Q: Which surface of the target, UDP-glucose 4-epimerase from Pseudomonadota, does this 81-residue minibinder cover?

Target sequence: MPTDRVIATPEAVALLDRLAAKHGPLMLHLSGGCCDGSAPLCLPLGEFRLGGRDLCLGTVAGAPFCMSDDTFQWWRNTQVILDVIQARGGGFSLEAPDGVRFTARARLFTDDELAGLSDPRPAEHL

Starting binder: PRYKEVYVAYLPDADEEVKEALEELKKIKDEDEIIRKVYEKFKDYSEEELEKNFRGIIFYDEDGNSVMKSALELRRLGEEQ

This is the structural model for those sequences.
């Protein structure tokens, strides 16, 4: 059975649906070289220019979830669980005016799940 | 530093005066000049006012690499200048 590299909590799906209704198609990008607890950015699809080193790990609520191949090396054996937390602070991310932030939780895949994983796809031309 | 290209991200509901000012930033490739203009325009805004208007800027270099700076970060950098 294929295993998803990225999944989302019901709260994150609901927030993505609301943001897509307001802003059109969305994308998520986890920038940077590490780390557990990083905040992925939620952006209008097409706003951020994806490069040849960017990978798409899957979709959540219709939005591609992307990261660089360098970042993916850190996440290779770990499922991304997109969630929402209450957090103040402005930022580039579309959810910031709502007083919330997306967050990426990390869950190690089991051995059976690892056997079912496929490689993420290149994201350059999404 | 100078960049090949900048993309200025503002909200559709931004004040029209703000949209006009931000559109002019797209013509500028020098990061230090952009930072000065952001600070000059927004120094008296609250964080809430700023976030309702201006998300930040994506800077693209000649190699296609990008750097994103939020509106609050850009203003802070201008204050430090």
């Amino acid at each position: 059975m294929p295993t998803d590299r990225v999944i989302a909590t019901p709260e994150a799906v609901a927030l993505l649906d609301r943001l897509a209704a307001k802003h059109g198609p969305l994308m998520l990008h986890l920038s940077g070289g590490c780390c557990d607890g990083s905040a992925p950015l939620c952006l209008p699809l097409g706003e951020f220019r994806l490069g040849g080193r960017d990978l798409c790990l899957g979709t959540v609520a219709g939005a591609p979830f992307c990261m660089s191949d360098d970042t993916f090396q850190w996440w290779r054996n770990t499922q991304v669980i997109l969630d929402v937390i209450q957090a103040r602070g402005g930022g580039f991310s579309l959810e910031a005016p709502d007083g919330v932030r997306f967050t990426a939780r990390a869950r190690l895949f089991t051995d059976d799940e690892l056997a079912g994983l496929s490689d993420p796809r290149p994201a350059e031309h999404l | 530093p100078r960049y090949k290209e900048v993309y200025v991200a503002y909200l559709p509901d931004a004040d029209e005066e703000v949209k006009e000012a931000l559109e002019e930033l797209k013509k500028i490739k020098d990061e230090d000049e952009i930072i000065r203009k952001v600070y000059e325009k927004f120094k008296d805004y609250s964080e809430e006012e700023l976030e309702k208007n201006f998300r930040g800027i994506i800077f693209y270099d000649e190699d296609g690499n990008s750097v994103m700076k939020s509106a609050l970060e850009l203003r802070r950098l201008g204050e430090e200048q």

A: Mainly two loops of the target. One carries E47, F48 and R49, and the other runs from G90 and G91 through F92 to L94. The binder meets them with three strands and adjoining helices. Every structure and binding effect here is computed rather than measured.

Q: How does the first step, E5Y + R55I, affect the binder's recognition of the target?

A: Predicted recognition suffers greatly. Binder E5 forms a salt bridge with target R49. Binder R55 forms another with target E47, hydrogen-bonds to the F92 backbone and lies against F92 and L94. Neither replacement is charged, and the variant has no reliable pose, though either substitution could be responsible.

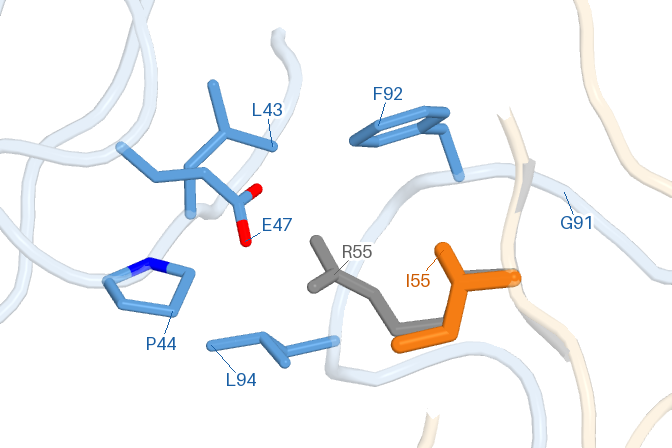
R55I overlaid on the earlier pose near target E47, F92 and L94, with the old side chain gray, the new one orange and target residues blue. Only one of the repeated predictions is pictured each time, with dashes for its possible hydrogen bonds; the text follows the consensus of the predictions, so the two can differ.

Q: What's the likely effect of E5M alone?

A: Likely a loss in binding. Methionine cannot replace the salt bridge from the binder's first strand to target R49, and no dependable pose emerges. This suggests that the negative charge matters.

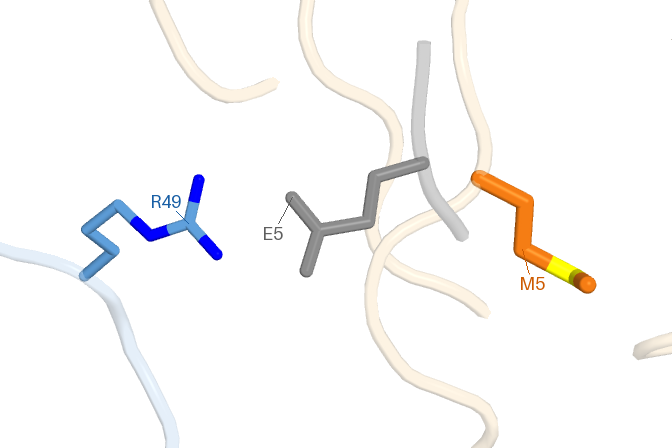
E5M overlaid on the earlier pose, beside target R49.

Q: Does L72Q hurt binding?

A: No, it is predicted to help. Leucine in the binder's fourth helix rests on target G90, while glutamine only grazes G91. Elsewhere, binder L11 gains contact with target P97, S66 with F48, and Y60 hydrogen-bonds to the target's E47 backbone. A polar side chain may suit the exposed backbone of a glycine loop. This becomes the working design.

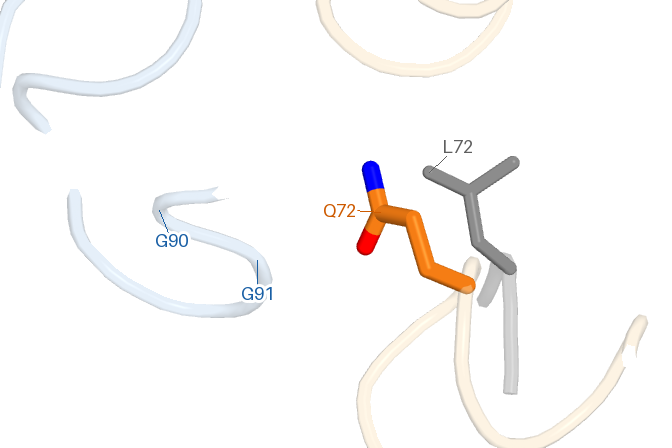
L72Q beside target G90 and G91.

Q: Is G64Y neutral for binding?

A: No, it is predicted to be highly detrimental. Glycine in the binder's third strand hardly reaches target R49. Tyrosine lies against it, but binder L11 leaves target P97 and I58 leaves target E47. The ring may shift the binder, or the strand may need glycine's flexibility.

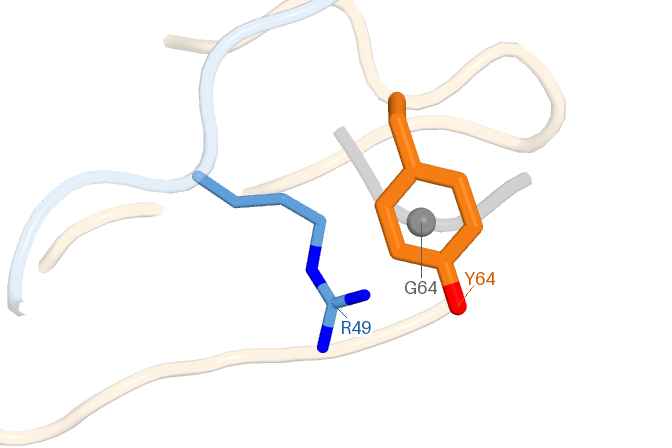
G64Y beside target R49.

Q: Would you classify binding after A9D + E47Q as increased, decreased or unchanged?

A: Sharply decreased, by prediction, with no trustworthy pose. Binder A9 sits against target F92, where aspartate would put a charge on a hydrophobic ring. That is a plausible cause, but the binder's own E47, which has no stable target contact, changes too.

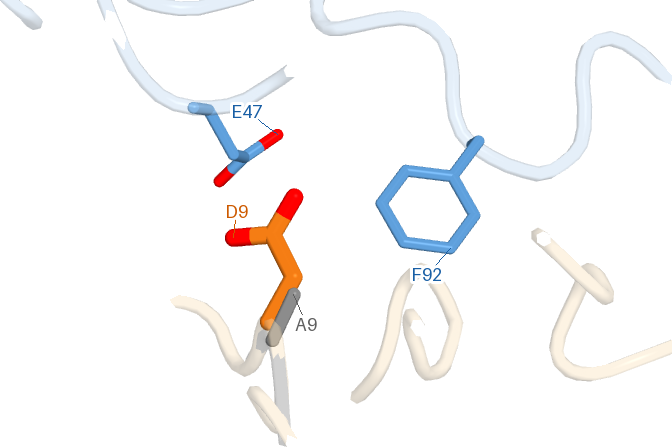
A9D overlaid on the earlier pose, near target E47 and F92.

Q: Could you help me understand what Y7P does to recognition?

A: Modelled recognition suffers badly, and no clear pose remains. Binder Y7 rests against target E47. Proline removes that ring and also a backbone hydrogen-bond donor, so it probably disturbs the binder's first strand as well.

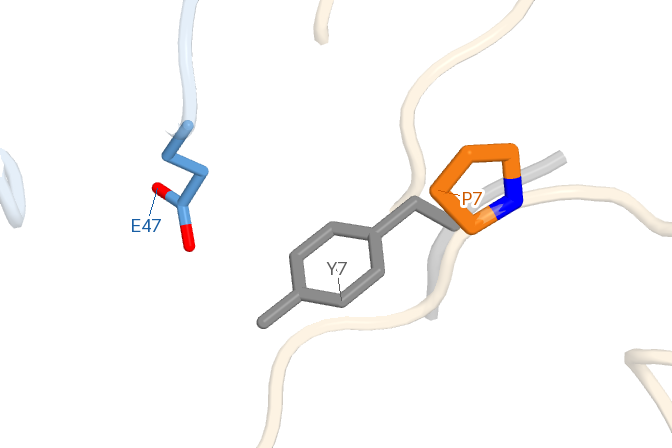
Y7P overlaid on the earlier pose, beside target E47.

Q: What should I expect from E5Y + E51Q?

A: Likely a large loss in binding. Binder Y5 still touches target R49, but without the salt bridge. Binder E51 hydrogen-bonds to the target's G89 backbone, whereas glutamine simply rests against G90 and P97. The lost charge at position 5 fits the E5M result, though E51Q may contribute.

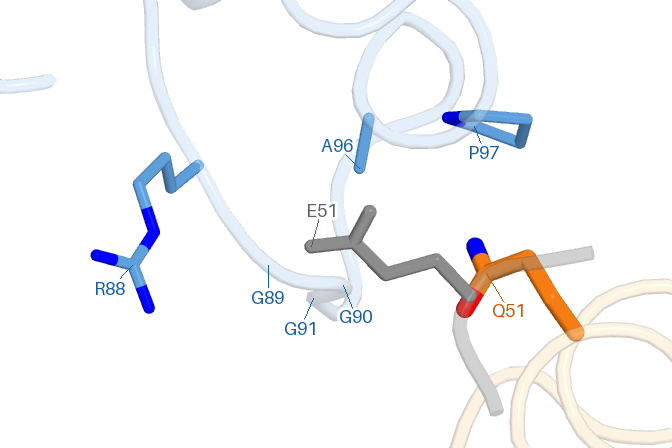
E51Q near target G89, G90 and P97.

Q: Does Y60D + K69I hurt binding?

A: Yes, severely in the prediction, which finds no convincing pose. Binder Y60 hydrogen-bonds to the target's E47 backbone and lies along R49, while binder K69 only brushes F92. Aspartate probably cannot span what tyrosine does, but the two effects are not separated.

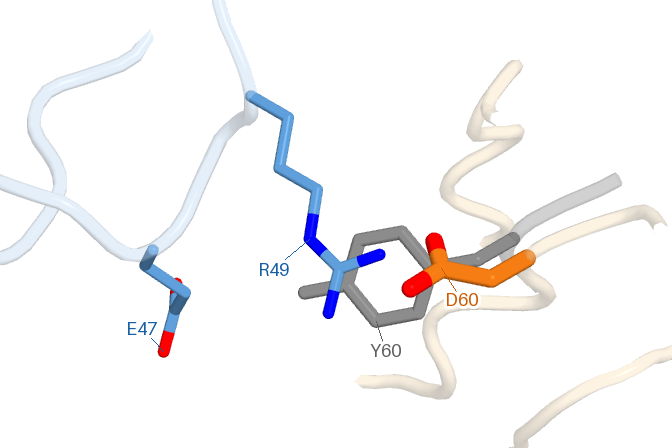
Y60D overlaid on the earlier pose, near target E47 and R49.

Q: Is L11W + M68I a neutral step?

A: No, it is predicted to be beneficial. Binder L11 touches target P97, and the broader tryptophan covers both P97 and L94. At binder position 68, isoleucine keeps methionine's contacts with target L41, F48 and F92 but gives up L43. Both suit nonpolar surfaces, and neither can take sole credit. The pair joins Q72 in the working design.

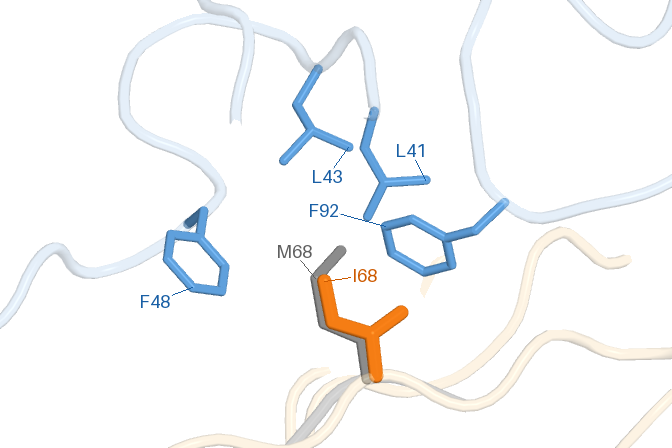
M68I among target L41, L43, F48 and F92.

Q: How would you classify binding with A9V + W11F?

A: Greatly decreased, as modelled. Binder V9 keeps alanine's contact with target F92 and adds target E47, but F11 loses P97 and scarcely reaches L94. Binder Y7 and E51 also lose hydrogen bonds to the target. The smaller ring may cover too little, or valine may crowd its neighbours.

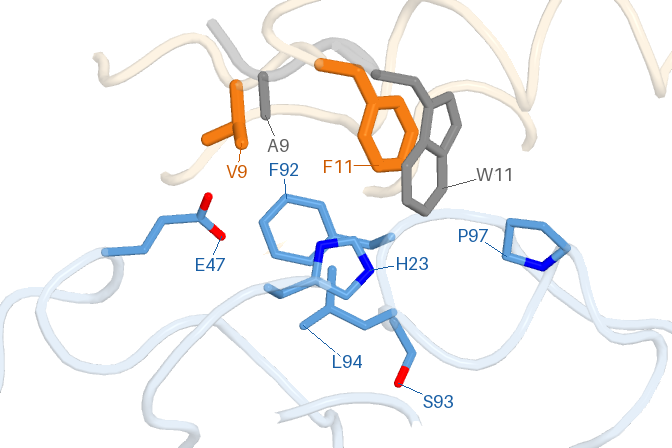
W11F + A9V near target E47, F92, L94 and P97.

Q: How does recognition respond to E51T + G56F?

A: It is predicted to suffer greatly. Binder E51 touches target G89 and G90 and hydrogen-bonds to the G90 backbone, while threonine keeps only the G90 packing. Binder G56 hardly meets the target, whereas phenylalanine presses on its L43, E47 and F92. Meanwhile binder A9 and I58 lose F92, so the new ring may displace useful contacts.

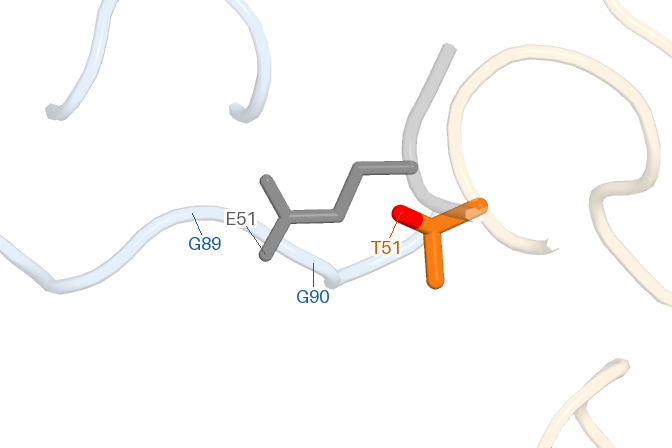
E51T beside target G89 and G90.

Q: What's the likely effect of I34V + I58L?

A: Likely a gain in binding. Binder position 34 has no lasting target contact with either residue. At binder position 58, leucine keeps target E47 and F92 but loses F48. Binder S66 gains a hydrogen bond to the R49 backbone, Y60 switches its bond from that backbone to target E47's, and Y7 loses its own bond to E47. These trades do not clearly explain the gain. Both substitutions enter the working design.

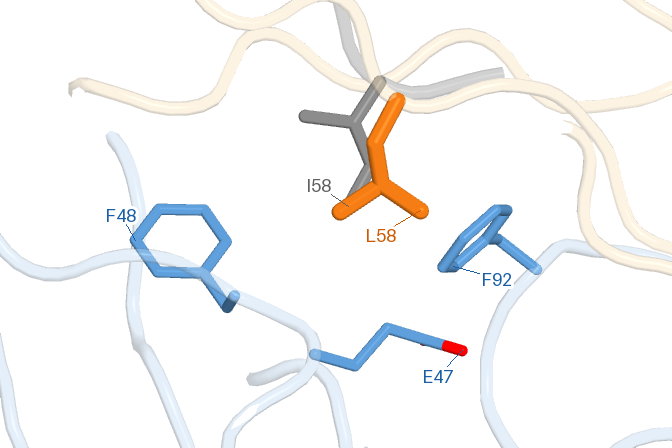
I58L among target E47, F48 and F92.

Q: Does K52R + K69Y hurt binding?

A: Yes, the predicted harm is large, and the pose becomes uncertain. Binder K52 has no consistent target contact and K69 only skims target F92, so the contacts leave this unexplained.

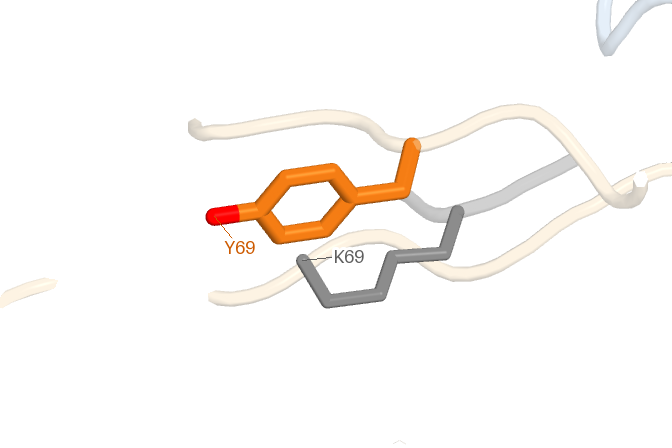
K69Y, with no target residue close enough to be drawn.

Q: Is A9L + E51Q neutral?

A: No, it is expected to be very detrimental, with no reliable pose. Binder A9 rests on target F92, where leucine may be too bulky. Binder E51, which lies against G89 and G90, also loses its charge, so the cause stays open.

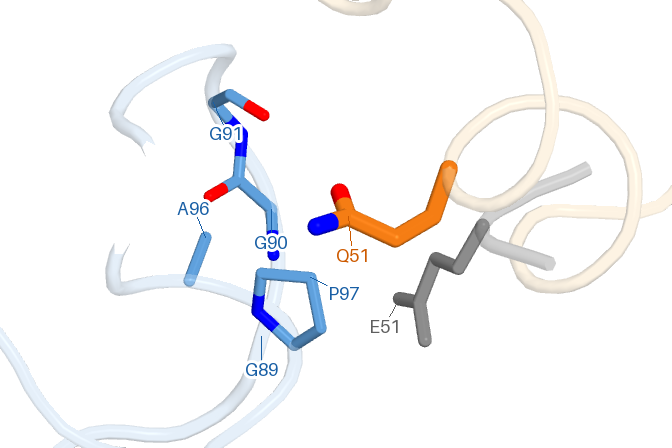
E51Q near target G89, G90 and P97.

Q: Is binding increased, decreased or unchanged with N65H?

A: Much decreased, according to the prediction. Binder N65 lightly touches target R49, L50 and G51, while histidine settles against R53. Binder S66 and Q72 lose their hydrogen bonds to the target backbone, and S70 leaves G91. The new contact seems to come at the cost of the binder's seating on both loops.

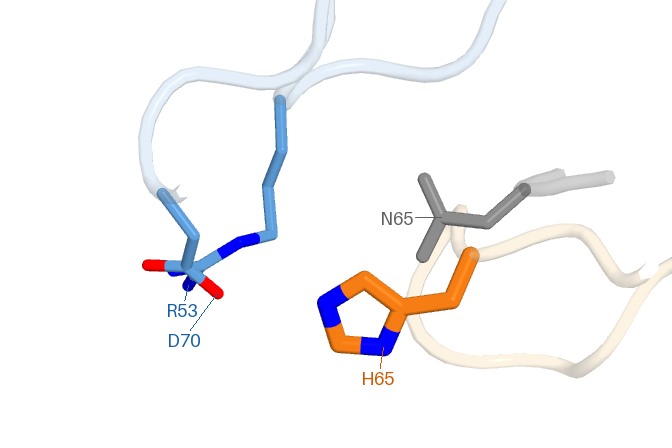
N65H near target R53 and D70, with the earlier binder overlaid on the new pose.

Q: What does the binder's E47D + L58I do to recognition?

A: Predicted recognition suffers. Binder D47 grazes target R88, where glutamate has no steady contact, and binder E51 gains a salt bridge to R88. Isoleucine at 58 keeps target F92 but trades target E47 for F48, and binder S66 loses its bond to the R49 backbone. This is consistent with a preference for leucine, without isolating it.

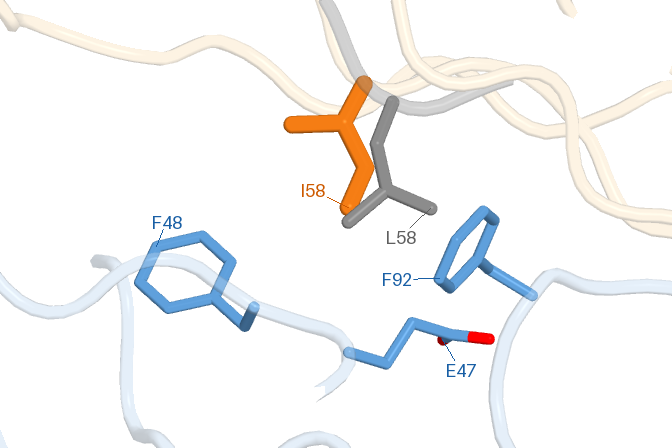
L58I among target E47, F48 and F92.

Q: Which design is best overall?

A: The working design with L11W + I34V + I58L + M68I + L72Q. Its predicted binding is far better than the starting binder's, and its interface is modelled with confidence.

Final binder: PRYKEVYVAYWPDADEEVKEALEELKKIKDEDEVIRKVYEKFKDYSEEELEKNFRGILFYDEDGNSVIKSAQELRRLGEEQ

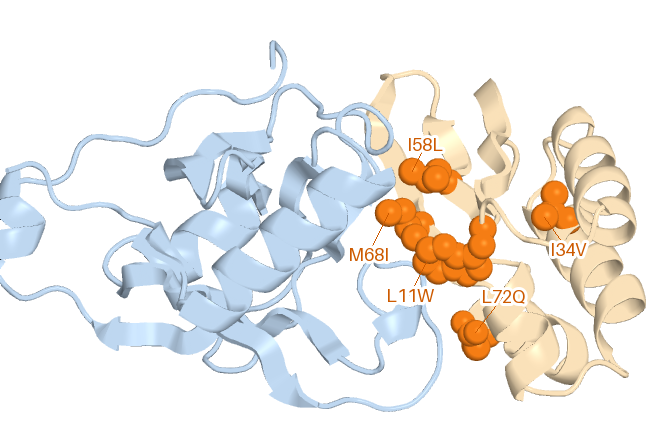
The final complex, with the target pale blue, the binder pale orange and side chains that differ from the start as orange spheres.

Q: What does this target want from a binder?

A: The predictions favor a hydrophobic centre with charged and polar partners around it. Binder A9, L58 and I68 gather on target F92, I68 also meets F48, and the broad W11 covers L94 and P97. Acidic E5 pairs with target R49, and basic R55 with target E47. The aromatic Y7 and Y60 lie along those same two target residues. Binder Y60, S66 and Q72 supply hydrogen bonds to the target's loop backbones, while E51 and S70 rest on its glycines.

The predictions argue against removing the charge at binder position 5, putting proline at 7, or adding rings at 64 or 65. More tentatively, since these substitutions come only in pairs, they favor keeping 9 and 56 small and retaining E51, R55, Y60 and K69. An added contact is no guarantee of better predicted binding when it displaces existing ones.